Researcher: The target is a DUF4268 domain-containing protein from Thermococcus piezophilus. The site mixes acidic helical surface with hydrophobic side chains and a serine-rich loop, so a binder has to cover nonpolar groups while accommodating the charges beside them.

The target sequence is MKTLSINNVFSREEEFSDWLVENIEVLGEKIGIELEDIKREYQIGNYFVDILARDTNSGARVIIENQFGKTNHDHLGKILTYASGANAKIMVWIAEKFSDEHKQALNWLNENTRQDIGFFGLEVKAVRIGSSPYAMDFDVVVMPNQWQKN

The starting minibinder is RLRYEGAYPGAIVAAAAEVLEEYRRTVRRGRRVSAVLGVLLKMHYRWLRDLGLDPALADALLDAYEEWKRARRR

Backbone model:
Amino acid sequence: MKTLSINNVFSREEEFSDWLVENIEVLGEKIGIELEDIKREYQIGNYFVDILARDTNSGARVIIENQFGKTNHDHLGKILTYASGANAKIMVWIAEKFSDEHKQALNWLNENTRQDIGFFGLEVKAVRIGSSPYAMDFDVVVMPNQWQKN
Amino acid sequence: RLRYEGAYPGAIVAAAAEVLEEYRRTVRRGRRVSAVLGVLLKMHYRWLRDLGLDPALADALLDAYEEWKRARRR
Repeated sequence: MKTLSINNVFSREEEFSDWLVENIEVLGEKIGIELEDIKREYQIGNYFVDILARDTNSGARVIIENQFGKTNHDHLGKILTYASGANAKIMVWIAEKFSDEHKQALNWLNENTRQDIGFFGLEVKAVRIGSSPYAMDFDVVVMPNQWQKN
Repeated sequence: RLRYEGAYPGAIVAAAAEVLEEYRRTVRRGRRVSAVLGVLLKMHYRWLRDLGLDPALADALLDAYEEWKRARRR
């Protein structure tokens, strides 16, 4: 199985988001959440949440924000803004690379928010077999404290 | 749907067969089938179906994908 940067597979971030919605089970397996009711570009006031989903077990709203490249402050700000606007309990940040500072920020949020609030940081890569179409795979680099895979 | 550039029909069929064989090998050896491999089964089924290539292989990929889905719910 070969791996590549997602920039070599998708020219636009919306293409990656579309792929993820169609293949959400890859993400769900990695974070231990069965996700359903997936929506793209869900409007909250003046903002559009890229991907909104629901945890089937708890009923909690899940927001998923993805980006190409390395994490940055703007996406962290989006995640917090969208979480409050959607009243989400689970926040999933997907990037090709997490800076140590952004890992620390998510760890700090996990330590300092209510037990039902959780932040996941995932690093994404593109994979295929032979000349197959690419699929995305993830490495979990941040997860909530006391998180147990269900 | 992902862009599938540079591939010709024979290469698509060969890649689909490789994915199915990897799935079967993994199951035969008692190893867990990853979600990535499960998704690749689905993607190759759809590509063969949409292009009208090798219906028997497409059916086998779909059967494997459904088997994988049932196993992960248990």

Modeller: All structures and outcomes here are computed, and none is an experimental measurement. Initially, the binder's second helix lies across target Trp19, Val26 and Ala135, while its first helix meets target Ile129 and Ser132. Each variant is compared with the working design, the best so far.

Researcher: What does arginine 1 to glutamate do, at the binder's tip?

Modeller: The modelled interaction stays about the same. Arg1 has no steady target contact, and the variant's placement is uncertain. We keep the starting design.

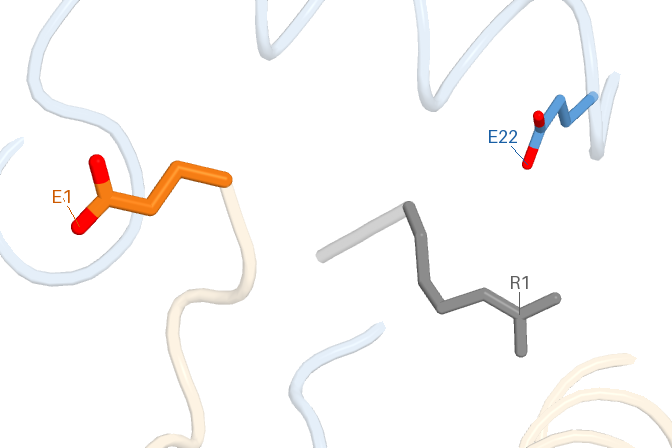
Arginine 1 to glutamate, overlaid on the earlier pose near target Glu22, with the old side chain gray, the new one orange and target residues blue. These views use one predicted model apiece and draw its polar contacts as dashes; the text follows the consensus of the predictions, so the two can differ.

Researcher: And arginine 1 to lysine with valine 33 to methionine, both in loops?

Modeller: The modelled interaction gets weaker. Val33 only grazes target Glu29 and the variant has no reliable pose, so the contacts offer no explanation.

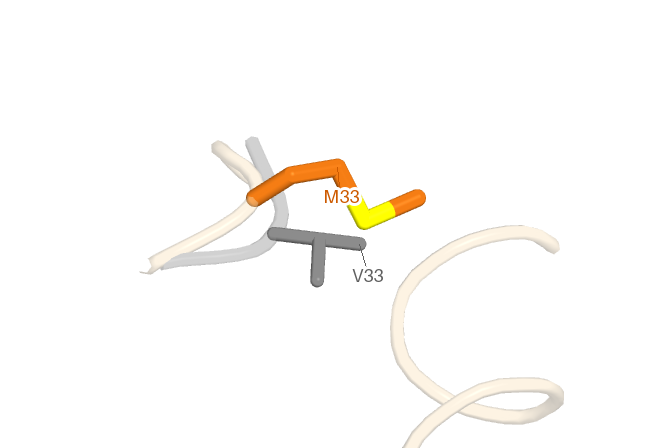
Valine 33 to methionine, with no target residue close enough to draw.

Researcher: What about arginine 32 to methionine, alanine 35 to lysine and leucine 40 to isoleucine?

Modeller: Predicted binding weakens. Binder Arg32, in a loop, forms a salt bridge with target Glu29 that methionine cannot make. On the second helix, Ala35 sits against target Val26 and Glu29, and Leu40 against Ile129 and Ala135. Lost charge or altered shape could be responsible, but the new pose is uncertain.

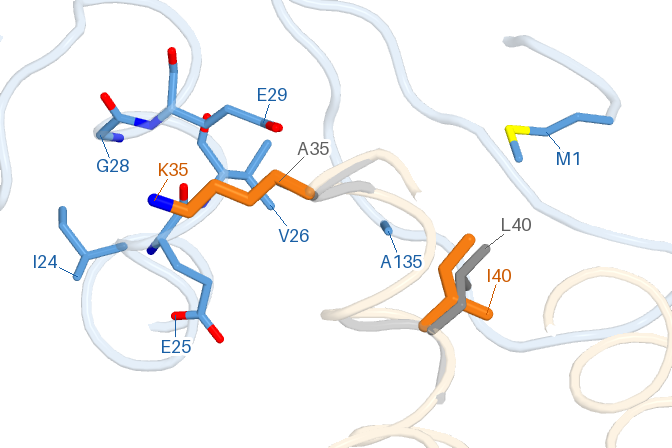
Leucine 40 to isoleucine and alanine 35 to lysine, overlaid on the earlier pose near target Val26, Glu29 and Ala135.

Researcher: Take valine 19 to lysine, lysine 42 to arginine and arginine 72 to lysine, one in each helix.

Modeller: That gives a weaker modelled interaction, without a dependable pose. Binder Val19 touches target Ile129, a poor neighbour for a charge. Lys42 hydrogen-bonds to target Asn23 and the Glu22 backbone and pairs with Glu25, an arrangement arginine may not reproduce. Arg72 hardly reaches Glu25.

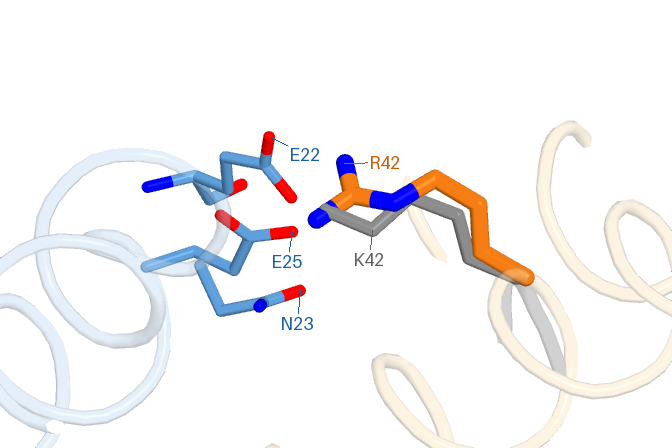
Lysine 42 to arginine, overlaid on the earlier pose beside target Glu22, Asn23 and Glu25.

Researcher: How about serine 34 to threonine, alanine 35 to leucine and lysine 42 to aspartate?

Modeller: The computed interaction weakens, and the placement is unresolved. Binder Ser34, in a loop, only brushes target Glu29. Leucine may crowd Ala35's spot, and Asp42 would put negative charge beside target Glu22 and Glu25.

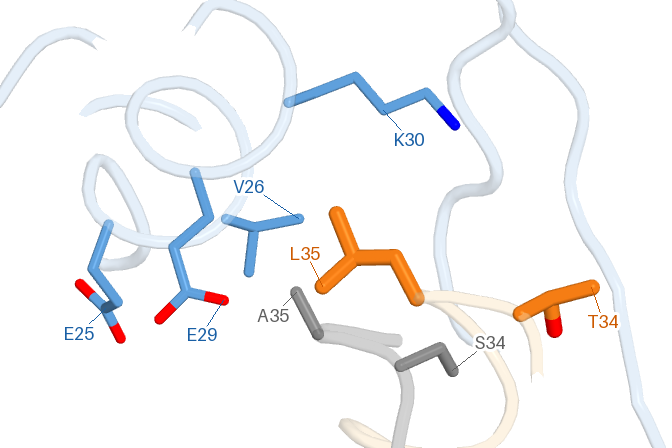
Alanine 35 to leucine and serine 34 to threonine, near target Glu25, Val26 and Glu29.

Researcher: What of alanine 11 to glutamate, alanine 35 to serine and valine 39 to histidine?

Modeller: The prediction is a weaker interaction, with no trustworthy pose. Binder Ala11, in the opening loop, skims target Ser131. Val39, on the second helix, nestles against target Trp19, Asn23, Glu25 and Val26, where a polar ring may fit poorly. Ser35 also adds polarity near Val26.

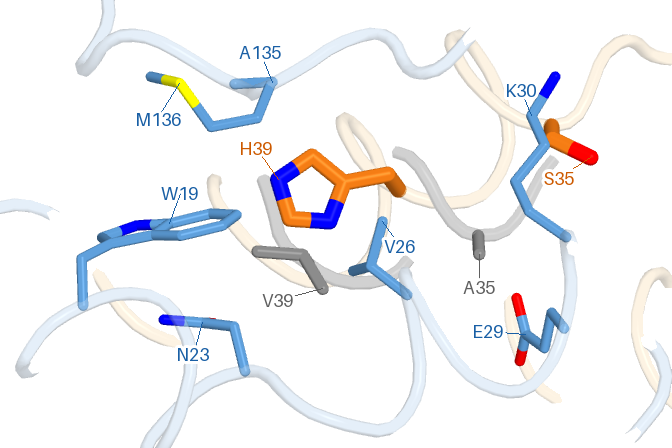
Valine 39 to histidine and alanine 35 to serine, near target Trp19, Asn23, Val26 and Glu29.

Researcher: And alanine 35 to asparagine, valine 39 to methionine and leucine 40 to methionine?

Modeller: The modelled interaction comes out weaker. All three positions lie against the target. Methionine remains hydrophobic, so shape may matter too, though the uncertain pose and the accompanying Asn35 leave the cause open.

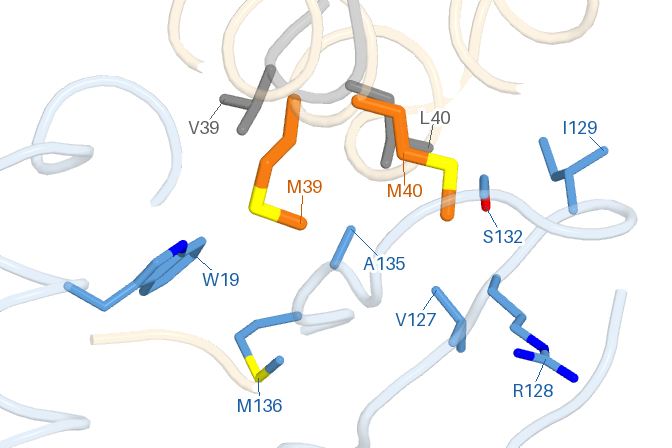
Leucine 40 and valine 39 to methionine, near target Trp19, Ile129 and Ala135.

Researcher: What does arginine 1 to asparagine do?

Modeller: Predicted binding is essentially unchanged. The pose is doubtful, but this binder position, which starts without a steady contact, seems indifferent to charge. The starting design remains the working design.

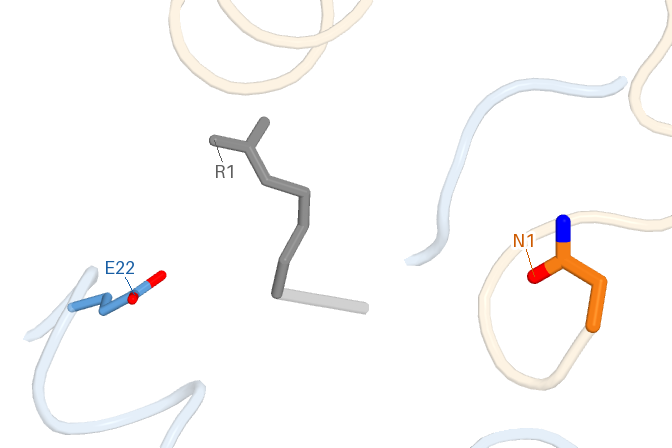
Arginine 1 to asparagine, overlaid on the earlier pose near target Glu22.

Researcher: What about alanine 11 to valine with tyrosine 65 to arginine?

Modeller: The modelled interaction gets stronger. On the third helix, Tyr65's hydrogen bond to target Glu25 becomes a salt bridge from Arg65, while Val11 still only skims Ser131. Binder Ala35 also gains contact with Glu25, and Val36 with Val26. Charge pairing is the plausible cause, though it isn't isolated. Both mutations enter the working design.

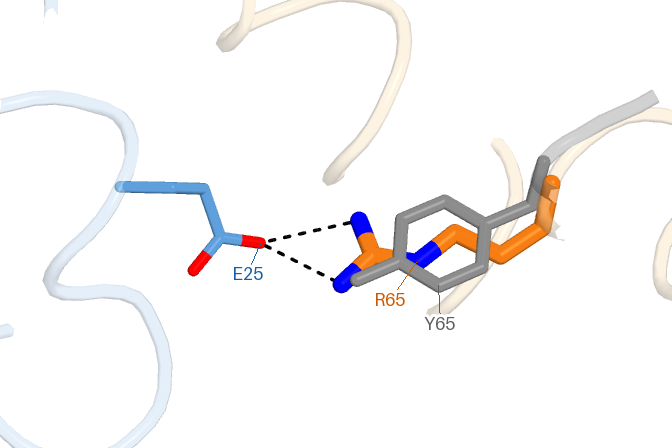
Tyrosine 65 to arginine, beside target Glu25.

Researcher: And arginine 32 to leucine alone?

Modeller: The predicted interaction becomes much weaker, with no reliable pose. Leucine cannot replace the salt bridge to target Glu29. That suggests the pairing matters in this design, and fits the earlier variant containing Met32.

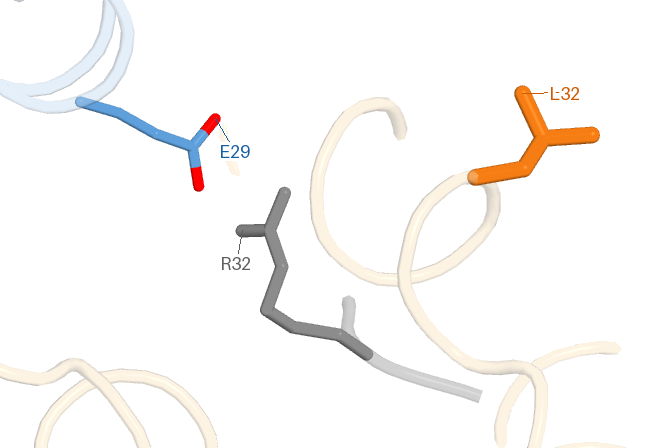
Arginine 32 to leucine, overlaid on the earlier pose beside target Glu29.

Researcher: Take valine 36 to threonine, histidine 44 to serine and alanine 56 to glutamate.

Modeller: Together they strengthen the modelled interaction. On the second helix, Val36 touches target Val26 and Asp137. The similarly shaped Thr36 gives up Val26 but hydrogen-bonds to Asp137 and the Met136 backbone, so its hydroxyl appears to suit this polar edge. Further along, Ser44 mostly relinquishes histidine's contact with target Ser132 and Pro133. Position 56, on the third helix, stays clear of the target. All three carry forward.

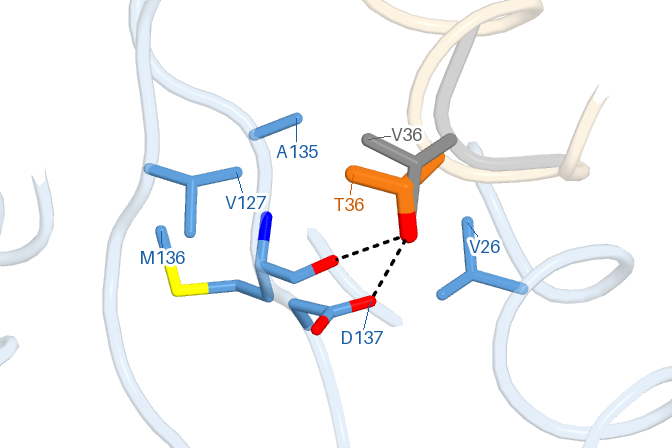
Valine 36 to threonine, near target Val26, Met136 and Asp137.

Researcher: How about glutamate 5 to aspartate, alanine 15 to leucine and alanine 35 to proline?

Modeller: Computed binding is far weaker, and the pose is unresolved. Binder Glu5, in the opening loop, pairs with target Arg128 in the working design, and aspartate may fall short. Leucine may crowd the first helix against target Ser131. Ala35's backbone hydrogen-bonds to target Glu29, and proline has no amide hydrogen to donate. Any of these could contribute.

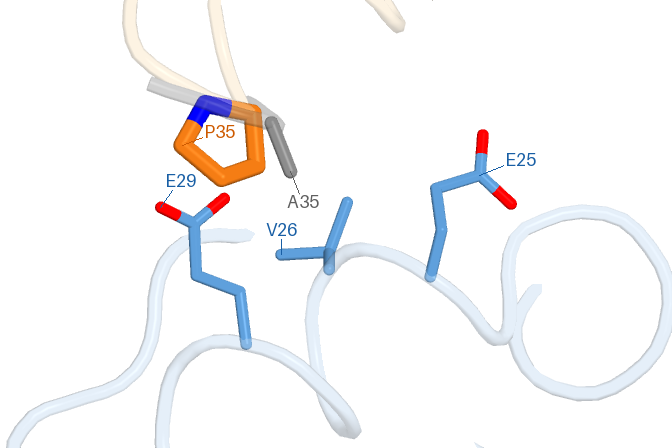
Alanine 35 to proline, near target Glu25, Val26 and Glu29.

Researcher: What does alanine 15 to serine do?

Modeller: It makes the modelled interaction stronger. Binder Ser15 retains alanine's contact with target Ser131 and adds a hydrogen bond to its backbone. A small polar side chain seems well matched to this loop, and it joins the working design.

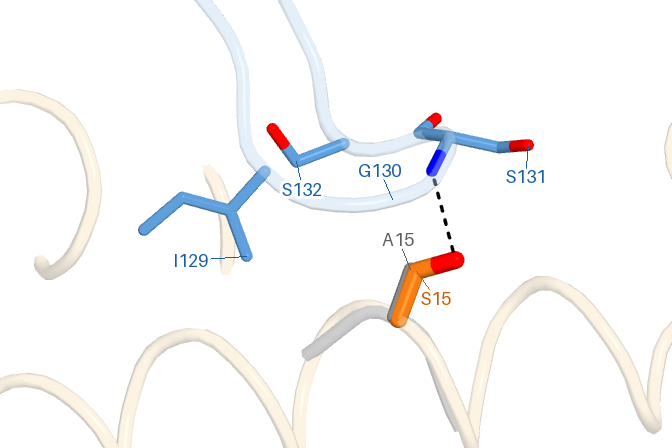
Alanine 15 to serine, beside target Gly130, Ser131 and Ser132.

Researcher: And glutamate 22 to valine, arginine 31 to glutamate and leucine 51 to arginine?

Modeller: Predicted binding strengthens. Binder position 22, on the first helix, touches target Ile129 before and after, and valine is chemically the more natural partner. Position 31, in a loop, and position 51, on the second helix, make no steady contact either way. Binder Leu2 also picks up target Val9, and Arg32's bridge to Glu29, which had lapsed, returns. The credit can't be divided, and all three are kept.

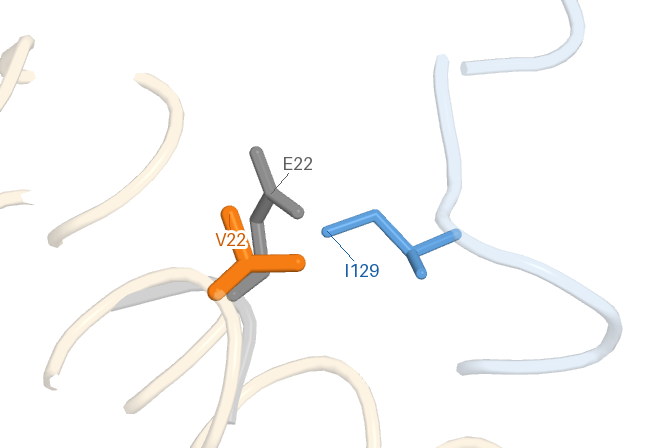
Glutamate 22 to valine, beside target Ile129.

Researcher: What about alanine 16 to valine, on the first helix?

Modeller: The modelled interaction gains strength. Binder Ala16 has no steady contact, whereas Val16 reaches target Ser132, although Leu2 loses Val9. The added bulk may fill a gap beside the loop. Val16 carries forward.

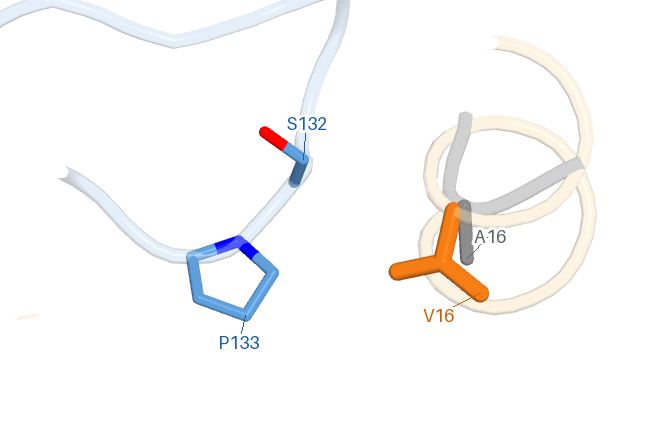
Alanine 16 to valine, near target Ser132 and Pro133.

Researcher: And tyrosine 4 to phenylalanine, proline 9 to glutamate and isoleucine 12 to threonine, all in the opening loop?

Modeller: The computed interaction gets stronger, and all three are adopted. Binder Tyr4 has by now no steady contact, but Phe4 settles against target Phe10, Glu15, Asp18, Trp19 and Glu22. Losing the hydroxyl may make the ring easier to bury. Glu9 makes a backbone hydrogen bond to target Arg128 that Pro9 lacks, while position 12 still just grazes Ser131.

The loop appears to rearrange: binder Arg3 pairs with target Glu22, Ala7 bonds backbone to backbone with Tyr134, and Tyr8 meets Pro133. Val16 loses Ser132. No mutation here is tested alone.

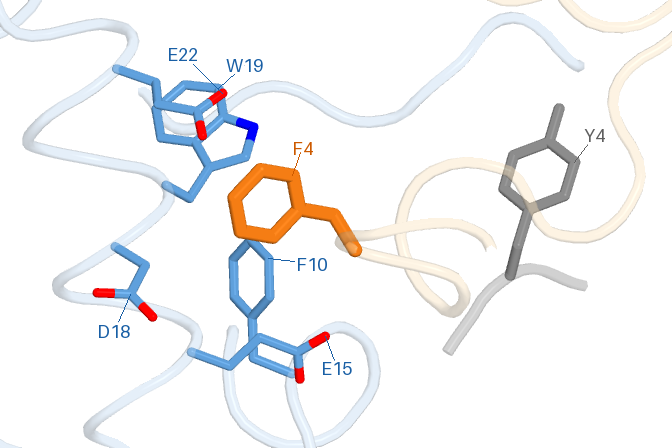
Tyrosine 4 to phenylalanine, with the old binder overlaid on the new pose, near target Phe10, Glu15, Asp18, Trp19 and Glu22.

Researcher: Which design is best overall?

Modeller: That one, with a confidently modelled interface and far stronger predicted binding than the start.

Its sequence is RLRFEGAYEGVTVASVAEVLEVYRRTVRRGERVSATLGVLLKMSYRWLRDRGLDPELADALLDAREEWKRARRR

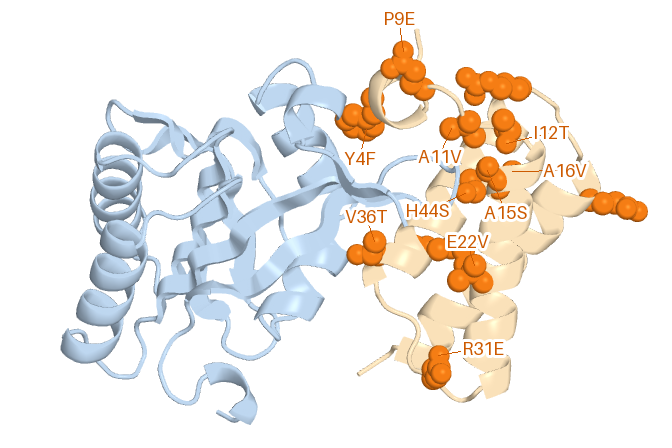
The final complex, with the target pale blue, the binder pale orange and side chains that differ from the start as orange spheres.

Researcher: So what does this target want from a binder?

Modeller: The predictions favor a hydrophobic centre: binder Val39 and Met43 over target Trp19, Phe4 by Phe10 and Trp19, and Val19, Val22 and Leu40 around Ile129. Small hydroxyl side chains suit the edges, with binder Ser15 at the target's Ser131 backbone and Thr36 at Asp137.

Positive charges face the target's acids: binder Arg3 and Arg46 at Glu22, Arg65 at Glu25 and Arg72 at Glu29, with Lys42 hydrogen-bonding to Asn23 and the Glu22 backbone.

The predictions argue against making Arg32 hydrophobic, although its salt bridge is absent from the final model. More tentatively, since these mutations come only in combinations, they disfavor replacing Ala35 or Val39, reshaping Leu40, putting a charge at position 19 or an acid at position 42.